Mutations in a minibinder against a viral HNH nuclease domain-containing protein

The target is a viral HNH nuclease domain-containing protein.

Target sequence: MKPQLTKEFLEKYLELREDILYWKPRETNKGGFNTRFAGKPVGAVNGNGYLCFRLNVEGYRWELRNHVVIFCLYYGYYPTKTVDHKDTNKLNNHPLNLRESTDAGNAQNRGAGKNNTHGHKNLEPLSSGNWRVRITHNGTVYRSSAMPLEKALEHRDIKLKEFHGEYANNGE

Starting binder sequence: MITEIKEIEISEDGKDFLILVKDDDGDEFKIEAEVYENEDGEPYLMGFVYDEDGESAATANSSVKDVNITPEEAVELVDKYFEQ

In silico complex, binder last:
């Protein structure tokens, strides 16, 4: 059975000093690895600016972000909601710069950080989870049938090209 | 320093590698390398290093010119990350 991520479990492998996670030495020295990495900082910055690592121990594997683990080690529990950075600096992982979002904060972070308020130009979200293309052209409104988002995006691009190809005044 | 690549496994899409290597002390370890584009379309490599028992030991990153790198290039980039 996969172990729970707890402070006690994580402390077997990791040590928090201020705002940096460090690898603890392993029980056996595995050639150069303990010499190279024990006592050194954990993780590397991913392409989206988060410090992250994998923990593959005891036959199990986790993909982790340093700030979430730091939160756990400092506050004593593994968060069930998003942990964000109070100063918006993704590399400032000091525990006092970290907060666990509320349910409303989770939705706000997910929407506000990456997408605008409704997500997609010329698309209309439906309560079914499907989407509809909506384009105003020559004073009339074109509406497509409902379809999954991926298809709606493709359909929108086709229809925009069709409509704008005749009457487009194409600025930047 | 990595001196030998012993085994290479490549994902169907060519962007994930599992690579068994040997260093200059004769120790074997594994590198999982993932090549992807970030949210801004910039190509990146993440390298996850495991000891000979398969336990996590280190993490590396590198920018790359495009996502079509070889496993040999991935090993070189990971090794270089840890030499500094």

All structures and binding outcomes here come from computation, not measurement.

The first variant changes the binder's glutamate 32 to leucine, glutamate 39 to asparagine and methionine 46 to phenylalanine. It ranks far lower than the start and cannot be placed reliably on the target. In the starting binder, Glu32 on strand 3 forms salt bridges with target Arg54 and Arg61, loop residue Glu39 meets target Asn48, and Met46 on strand 4 rests against target Ala44, Val45 and Asn46. Leucine cannot pair with the arginines, a likely cost, but the three mutations are not separated. The start remains the running best.

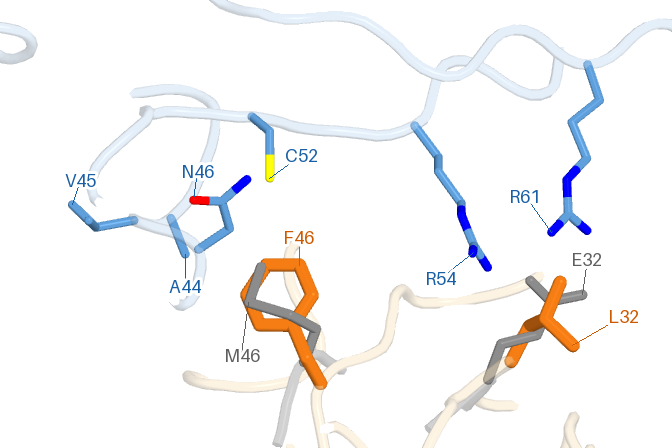
Methionine 46 to phenylalanine and glutamate 32 to leucine, overlaid on the earlier pose, with old side chains gray, new ones orange, and target Ala44, Val45, Asn46, Cys52, Arg54 and Arg61 blue. Each close-up shows one of several predicted models, with close polar atoms joined by dashes; only those that persist from model to model count as bonds in the text.

Changing serine 56 to phenylalanine, in a binder loop, is predicted to weaken binding. The serine hydroxyl hydrogen-bonds to the backbone of target Arg54 and Asn56. Phenylalanine keeps the bonds made by the binder's main chain and adds packing against target Trp23 and Arg54, but it has no hydroxyl. The extra packing apparently does not repay the lost hydrogen bonds.

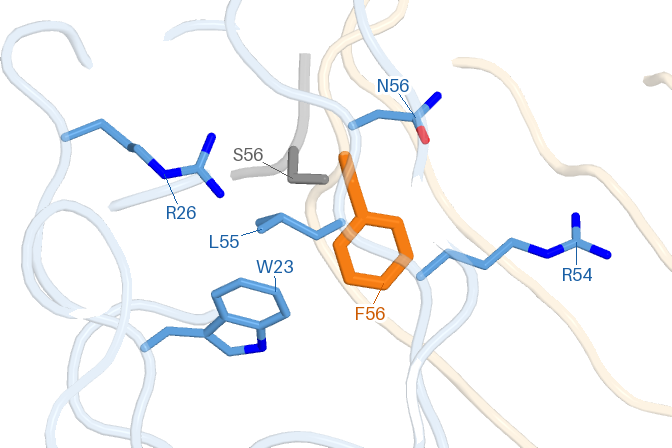
Serine 56 to phenylalanine, with target Trp23, Arg26, Arg54, Leu55 and Asn56.

With asparagine 38 to methionine and serine 56 to glutamate, the modelled interface deteriorates sharply, and no dependable pose emerges. Binder Asn38, on strand 3, had hydrogen-bonded to the backbone of target Gly47. Neither new side chain normally donates a hydrogen bond, and glutamate brings a charge toward the target backbone, so either mutation could be responsible.

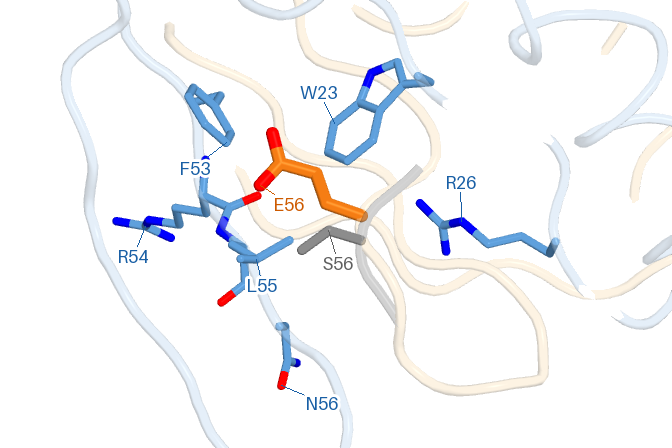
Serine 56 to glutamate, overlaid on the earlier pose near target Trp23, Arg26 and Phe53 through Asn56.

The next variant combines methionine 46 to tyrosine with glutamate 55 to threonine and ranks far lower. Its position on the target is uncertain. Binder Glu55, in a loop, had formed a salt bridge with target Arg26, which threonine cannot replace. A rigid ring may also fit poorly where flexible methionine lay along target Ala44 through Asn46.

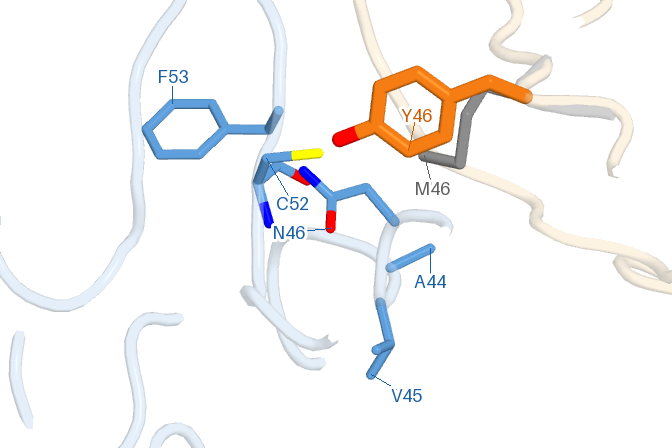
Methionine 46 to tyrosine, overlaid on the earlier pose beside target Ala44, Val45, Asn46, Cys52 and Phe53.

Mutating glycine 54 to glutamine is predicted to weaken binding. This binder loop position keeps its backbone hydrogen bond to target Asn56, and binder Asn61 gains packing against target Val45, so the contacts do not explain the decline. The loop may need a backbone shape that glycine adopts more easily.

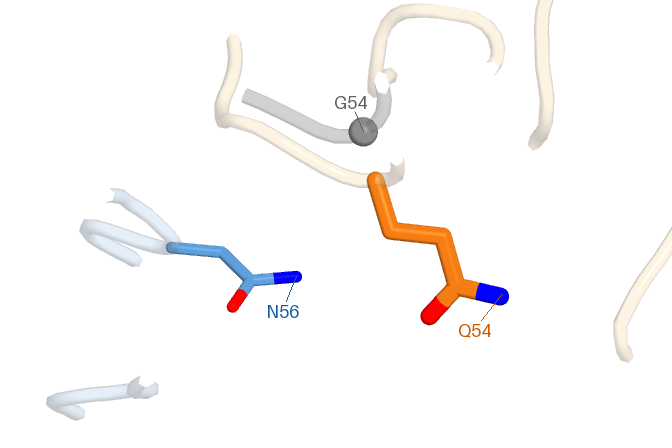
Glycine 54 to glutamine beside target Asn56, with the old binder overlaid on the new pose.

Changing phenylalanine 48 to tyrosine, on strand 4, is predicted to strengthen binding. Both rings lie against target Arg54, but the pose shifts: binder Tyr50 gains a hydrogen bond to target Arg61, and binder Glu52 gains one to the backbone of target Gly31. Tyrosine preserves an aromatic face for the arginine, and since its hydroxyl has no evident target partner, the benefit may come through the repositioning. This variant becomes the running best.

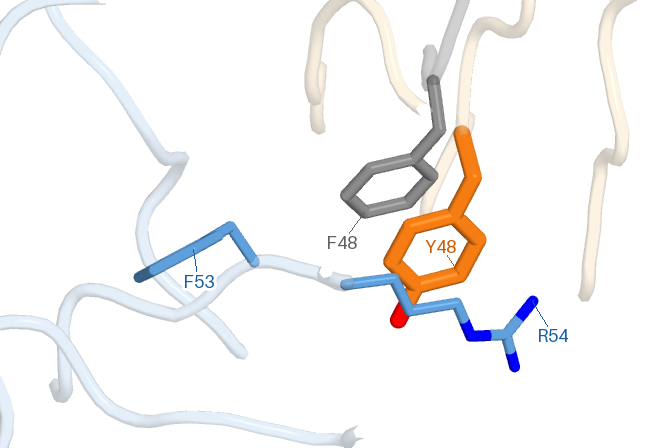
Phenylalanine 48 to tyrosine, with target Phe53 and Arg54.

On that background, glutamate 39 to leucine ranks far lower. The binder loop still touches target Asn48 and adds a backbone hydrogen bond to it. However, the binder moves. Its Asp27 gains a salt bridge with target Arg36, while its Tyr50 loses the bond to target Arg61 and its Asp51 and Glu52 no longer pack against target Lys30. These distant losses seem to outweigh the gains.

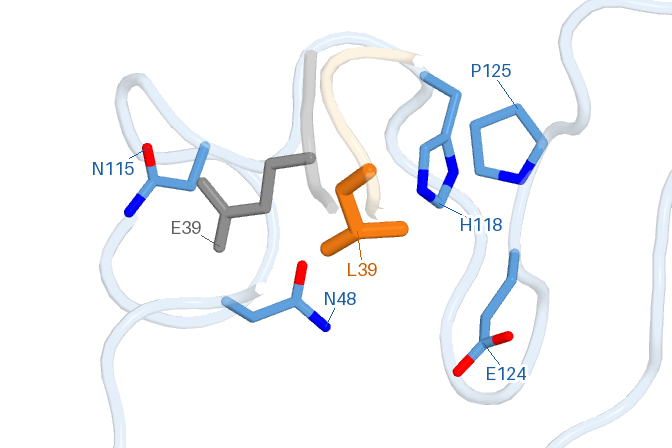
Glutamate 39 to leucine, with the old binder overlaid on the new pose and target Asn48, Asn115, His118, Glu124 and Pro125 drawn.

With glutamate 9 to lysine and phenylalanine 82 to leucine, the modelled interface improves. Binder position 9, on strand 1, has no lasting target contact either way. On the binder's helix, Leu82 only grazes target Phe37, against which Phe82 had packed. Meanwhile binder Ser56 gains packing with target Trp23, and binder Tyr81 with target Ala44. A smaller side chain may let the helix settle differently, though neither mutation is tested alone. Both are carried forward.

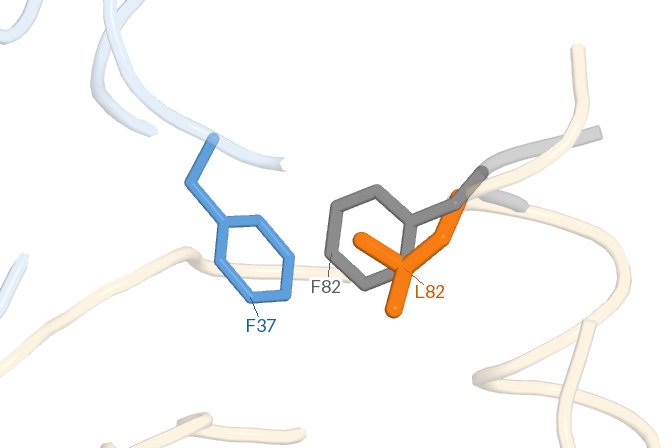
Phenylalanine 82 to leucine beside target Phe37, with the old binder overlaid on the new pose.

A variant carrying aspartate 16 to glutamate, phenylalanine 29 to leucine and asparagine 61 to alanine ranks higher than the running best. Binder loop position 16 stays out of steady contact. Leu29, on strand 3, packs against target Gly31 and Phe37, a suitable neighbour for a nonpolar side chain, whereas Phe29 made no persistent contact. Ala61, on strand 5, gives up the hydrogen bond to the backbone of target Val45 and only brushes that surface.

Elsewhere, binder Thr59 and Tyr81 gain hydrogen bonds to the backbone of target Arg54 and Gly43, respectively, and binder Tyr50 gains packing with target Arg54. Binder Glu34 loses its salt bridge to that arginine, and binder Tyr36 lets go of target Gly47. The exchange appears favorable overall, but no single mutation can be credited. All three join the running best.

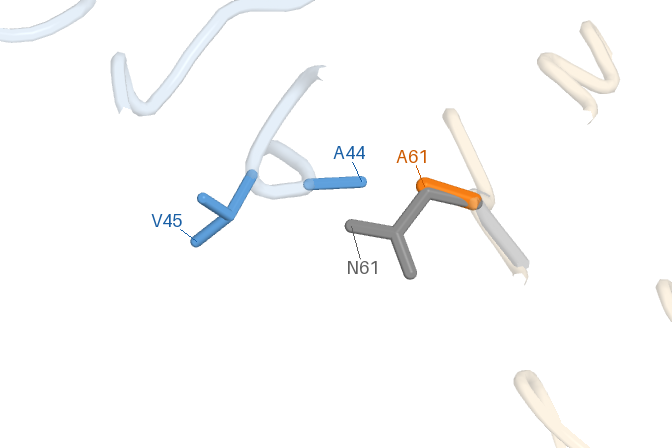
Asparagine 61 to alanine near target Ala44 and Val45, with the old binder overlaid on the new pose.

Together, aspartate 24 to glutamate, glycine 54 to alanine and glutamate 55 to arginine are predicted to weaken binding greatly. All sit in binder loops. Position 24 loses its salt bridge with target Arg36, and position 54 its backbone hydrogen bond to target Asn56. Position 55 loses both its salt bridge with target Arg26 and its hydrogen bond to the backbone of target Glu58. The pose shifts, and binder Asp23 and Asp25 also lose contacts with target Arg36. Reversing the charge opposite target Arg26 is a plausible contributor.

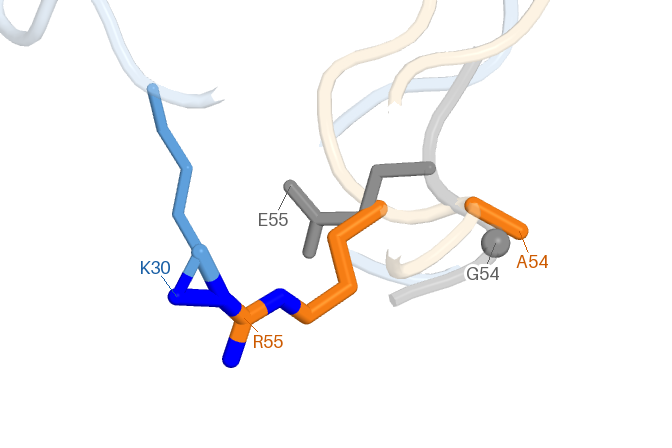
Glutamate 55 to arginine and glycine 54 to alanine, with target Lys30 drawn and the old binder overlaid on the new pose.

Threonine 59 to aspartate, on strand 5, ranks far lower. Threonine both packs against target Phe53 and hydrogen-bonds to the backbone of target Arg54. Aspartate touches target Gly43 and Phe53 but lacks that bond, and a charge is probably costly beside the aromatic ring. The binder also shifts, and its Asp23, Asp24 and Asp25 lose contacts with target Arg36.

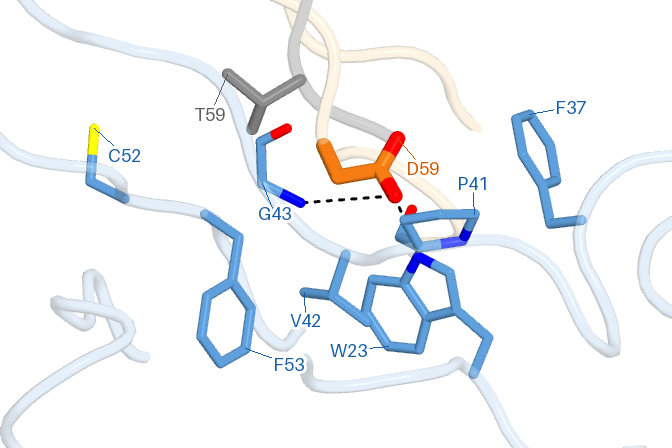
Threonine 59 to aspartate, among target residues including Trp23, Phe37, Gly43 and Phe53.

Pairing glutamate 52 to glutamine with threonine 59 to methionine makes the modelled interface deteriorate. Binder Gln52 drops the loop's contacts from that position to target Lys30 and Gly31. Met59 spreads over target Gly43, Ala44 and Phe53 but, like aspartate, misses the bond to the backbone of target Arg54. Binder Tyr36 regains its bond to target Gly47, while binder Leu29, Asp51 and Leu82 lose packing. Both replacements at 59 suggest that the hydroxyl matters, although here Gln52 may share the blame.

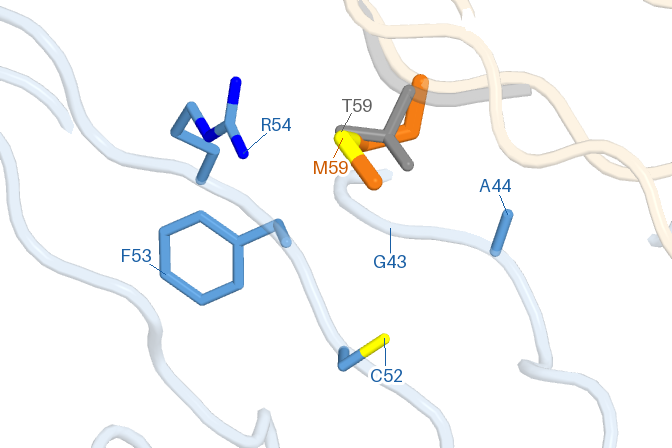
Threonine 59 to methionine near target Gly43, Ala44, Cys52, Phe53 and Arg54, with the old binder overlaid on the new pose.

The combination of glutamate 32 to tyrosine, asparagine 38 to histidine and methionine 46 to asparagine ranks far lower. Its pose is too uncertain to read new contacts from. It removes the charge that paired with target Arg54 and Arg61 and alters the side chains facing target Gly47 and Asn46. Aromatic and small polar replacements for binder Met46 have now both accompanied large declines, always alongside other mutations, so bulk at that position cannot be the common explanation.

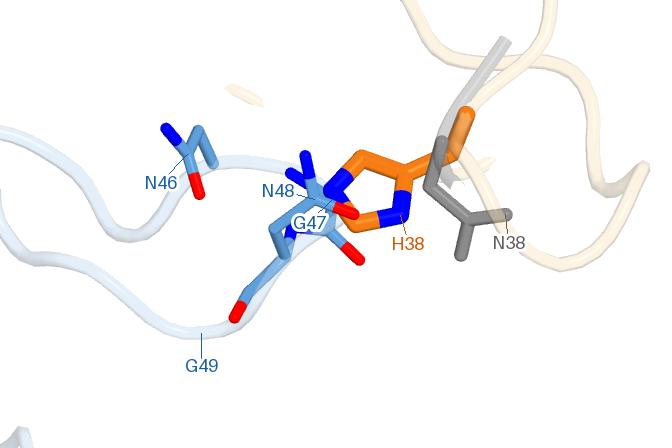
Asparagine 38 to histidine, overlaid on the earlier pose beside target Asn46, Gly47, Asn48 and Gly49.

Changing glutamate 83 to isoleucine, on the binder's helix, is predicted to weaken binding markedly. Glu83 only skims target Arg36, and Ile83 has no regular target contact. Binder Asp51 trades packing against target Lys30 for a salt bridge with target Arg26, binder Leu29 leaves target Gly31, and binder Tyr81 loses its bond to target Gly43. Longer-range attraction to the arginine may matter, but the slight direct contact does not account for so large an effect.

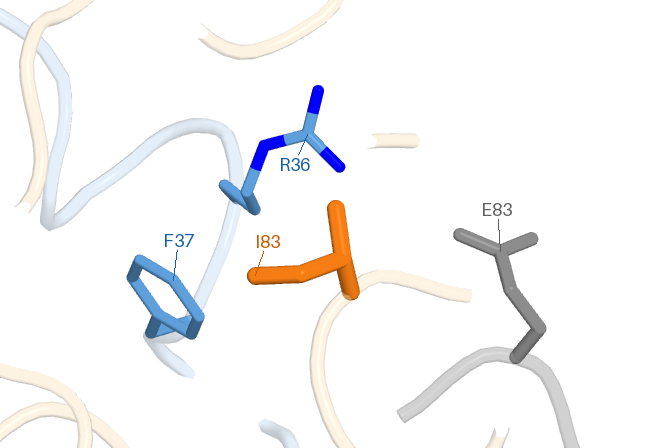
Glutamate 83 to isoleucine near target Arg36 and Phe37, with the old binder overlaid on the new pose.

With glutamate 55 to proline, the modelled interface deteriorates severely. Proline lies against target Asn56 and Val57 and makes a backbone hydrogen bond to target Arg26, but the salt bridge and the bond to target Glu58 are gone. In the shifted pose, binder Asp24 and Asp25 lose their salt bridges with target Arg36, and binder Glu34 pairs with target Arg54 again while approaching the like charge of target Glu63. Threonine, arginine and proline all remove the acid at 55, which suggests that its charge is valuable, though proline may also constrain the loop.

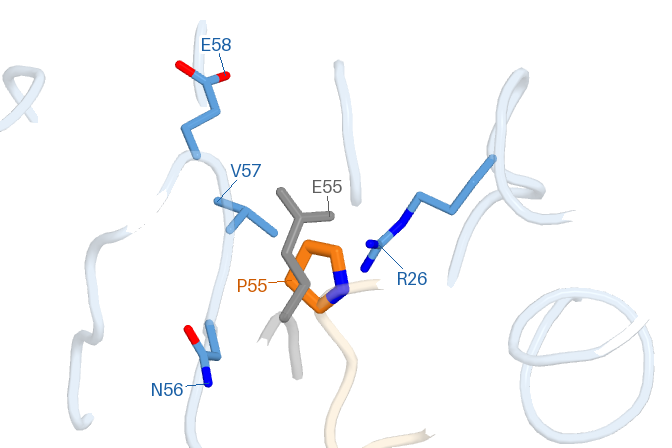
Glutamate 55 to proline, with target Arg26, Asn56, Val57 and Glu58.

Glycine 41 to glutamate, on strand 4, ranks lower. Neither residue touches the target consistently, yet nearby binder Asn38 loses its hold on target Gly47, and binder Glu39 loses its backbone hydrogen bond to target Asn48. Binder Glu34 regains its salt bridge with target Arg54. Glycine may help the neighbouring loop turn toward the target.

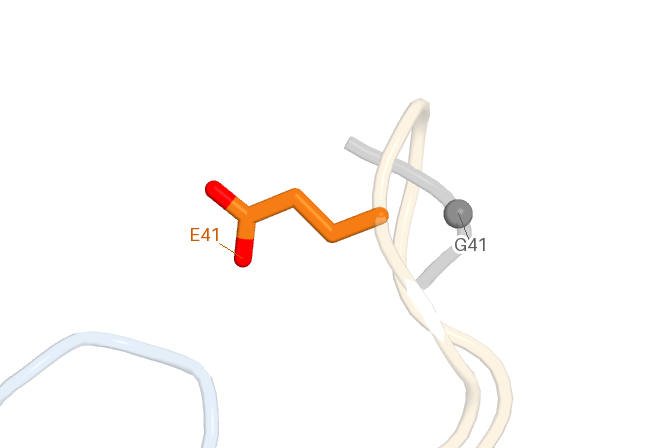
Glycine 41 to glutamate, with the old binder overlaid on the new pose and no target residue near enough to draw.

A variant with glutamate 37 to aspartate, serine 56 to phenylalanine and alanine 61 to isoleucine is predicted to weaken binding greatly, and it yields no trustworthy pose. Binder Glu37, on strand 3, had no stable target contact. Phe56 again removes the serine hydroxyl, a change already unfavorable alone in the starting binder, and branched Ile61 might crowd target Ala44 and Val45. Their shares in the decline are unknown.

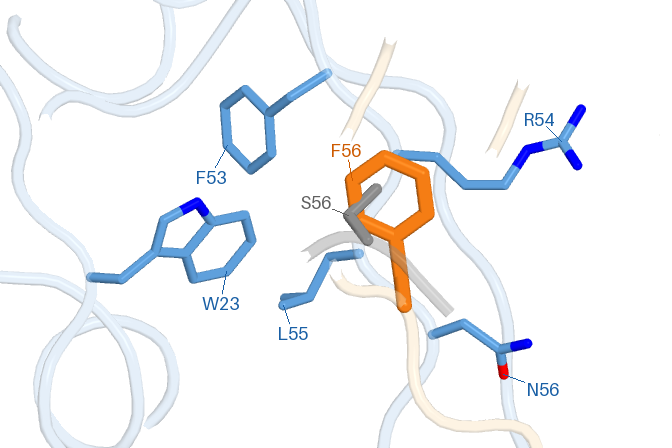
Serine 56 to phenylalanine, with target Trp23, Phe53, Arg54, Leu55 and Asn56.

The best design overall carries glutamate 9 to lysine, aspartate 16 to glutamate, phenylalanine 29 to leucine, phenylalanine 48 to tyrosine, asparagine 61 to alanine and phenylalanine 82 to leucine. It ranks far higher than the start, and its interface is predicted with confidence.

Final binder sequence: MITEIKEIKISEDGKEFLILVKDDDGDELKIEAEVYENEDGEPYLMGYVYDEDGESAATAASSVKDVNITPEEAVELVDKYLEQ

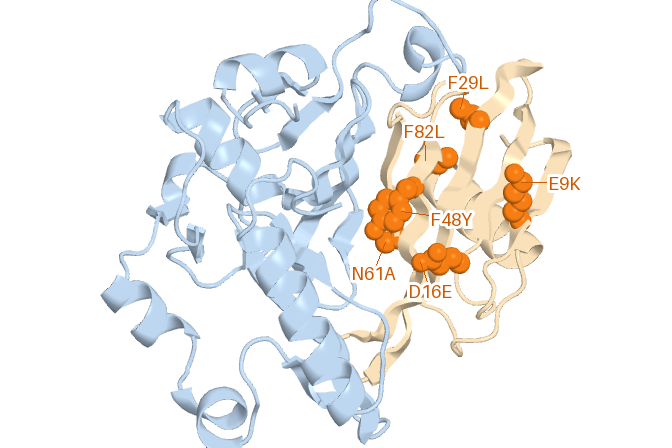
The whole final complex, with the target pale blue, the binder pale orange and the side chains that differ from the start as orange spheres.

Against this target, the predictions favor small hydroxyl side chains at binder positions 56 and 59, where serine and threonine bond to the target backbone around Arg54. They also favor acids facing the target's basic residues: binder Glu55 for Arg26, Glu32 for Arg54 and Arg61, Asp23 through Asp25 for Arg36, and Asp51 through Asp53 for Lys30. Tyrosine is preferred to phenylalanine at binder position 48, beside target Arg54, the only gain traced to a single mutation, with binder Tyr50 bonding to target Arg54 and Arg61.

With less direct support, the predictions favor binder Leu29 and Leu82 joining Ala57 and Ala58 around target Phe37, a small residue at binder position 61, and keeping binder Asn38 and Met46 along target Asn46 and Gly47. They argue against bulk or charge at binder positions 56 and 59, against removing the acid at 55, and against replacing glycine at 41 or 54. They also disfavor leucine at 39 and isoleucine at 83, where the binder's glutamates matter more than their modest contacts suggest.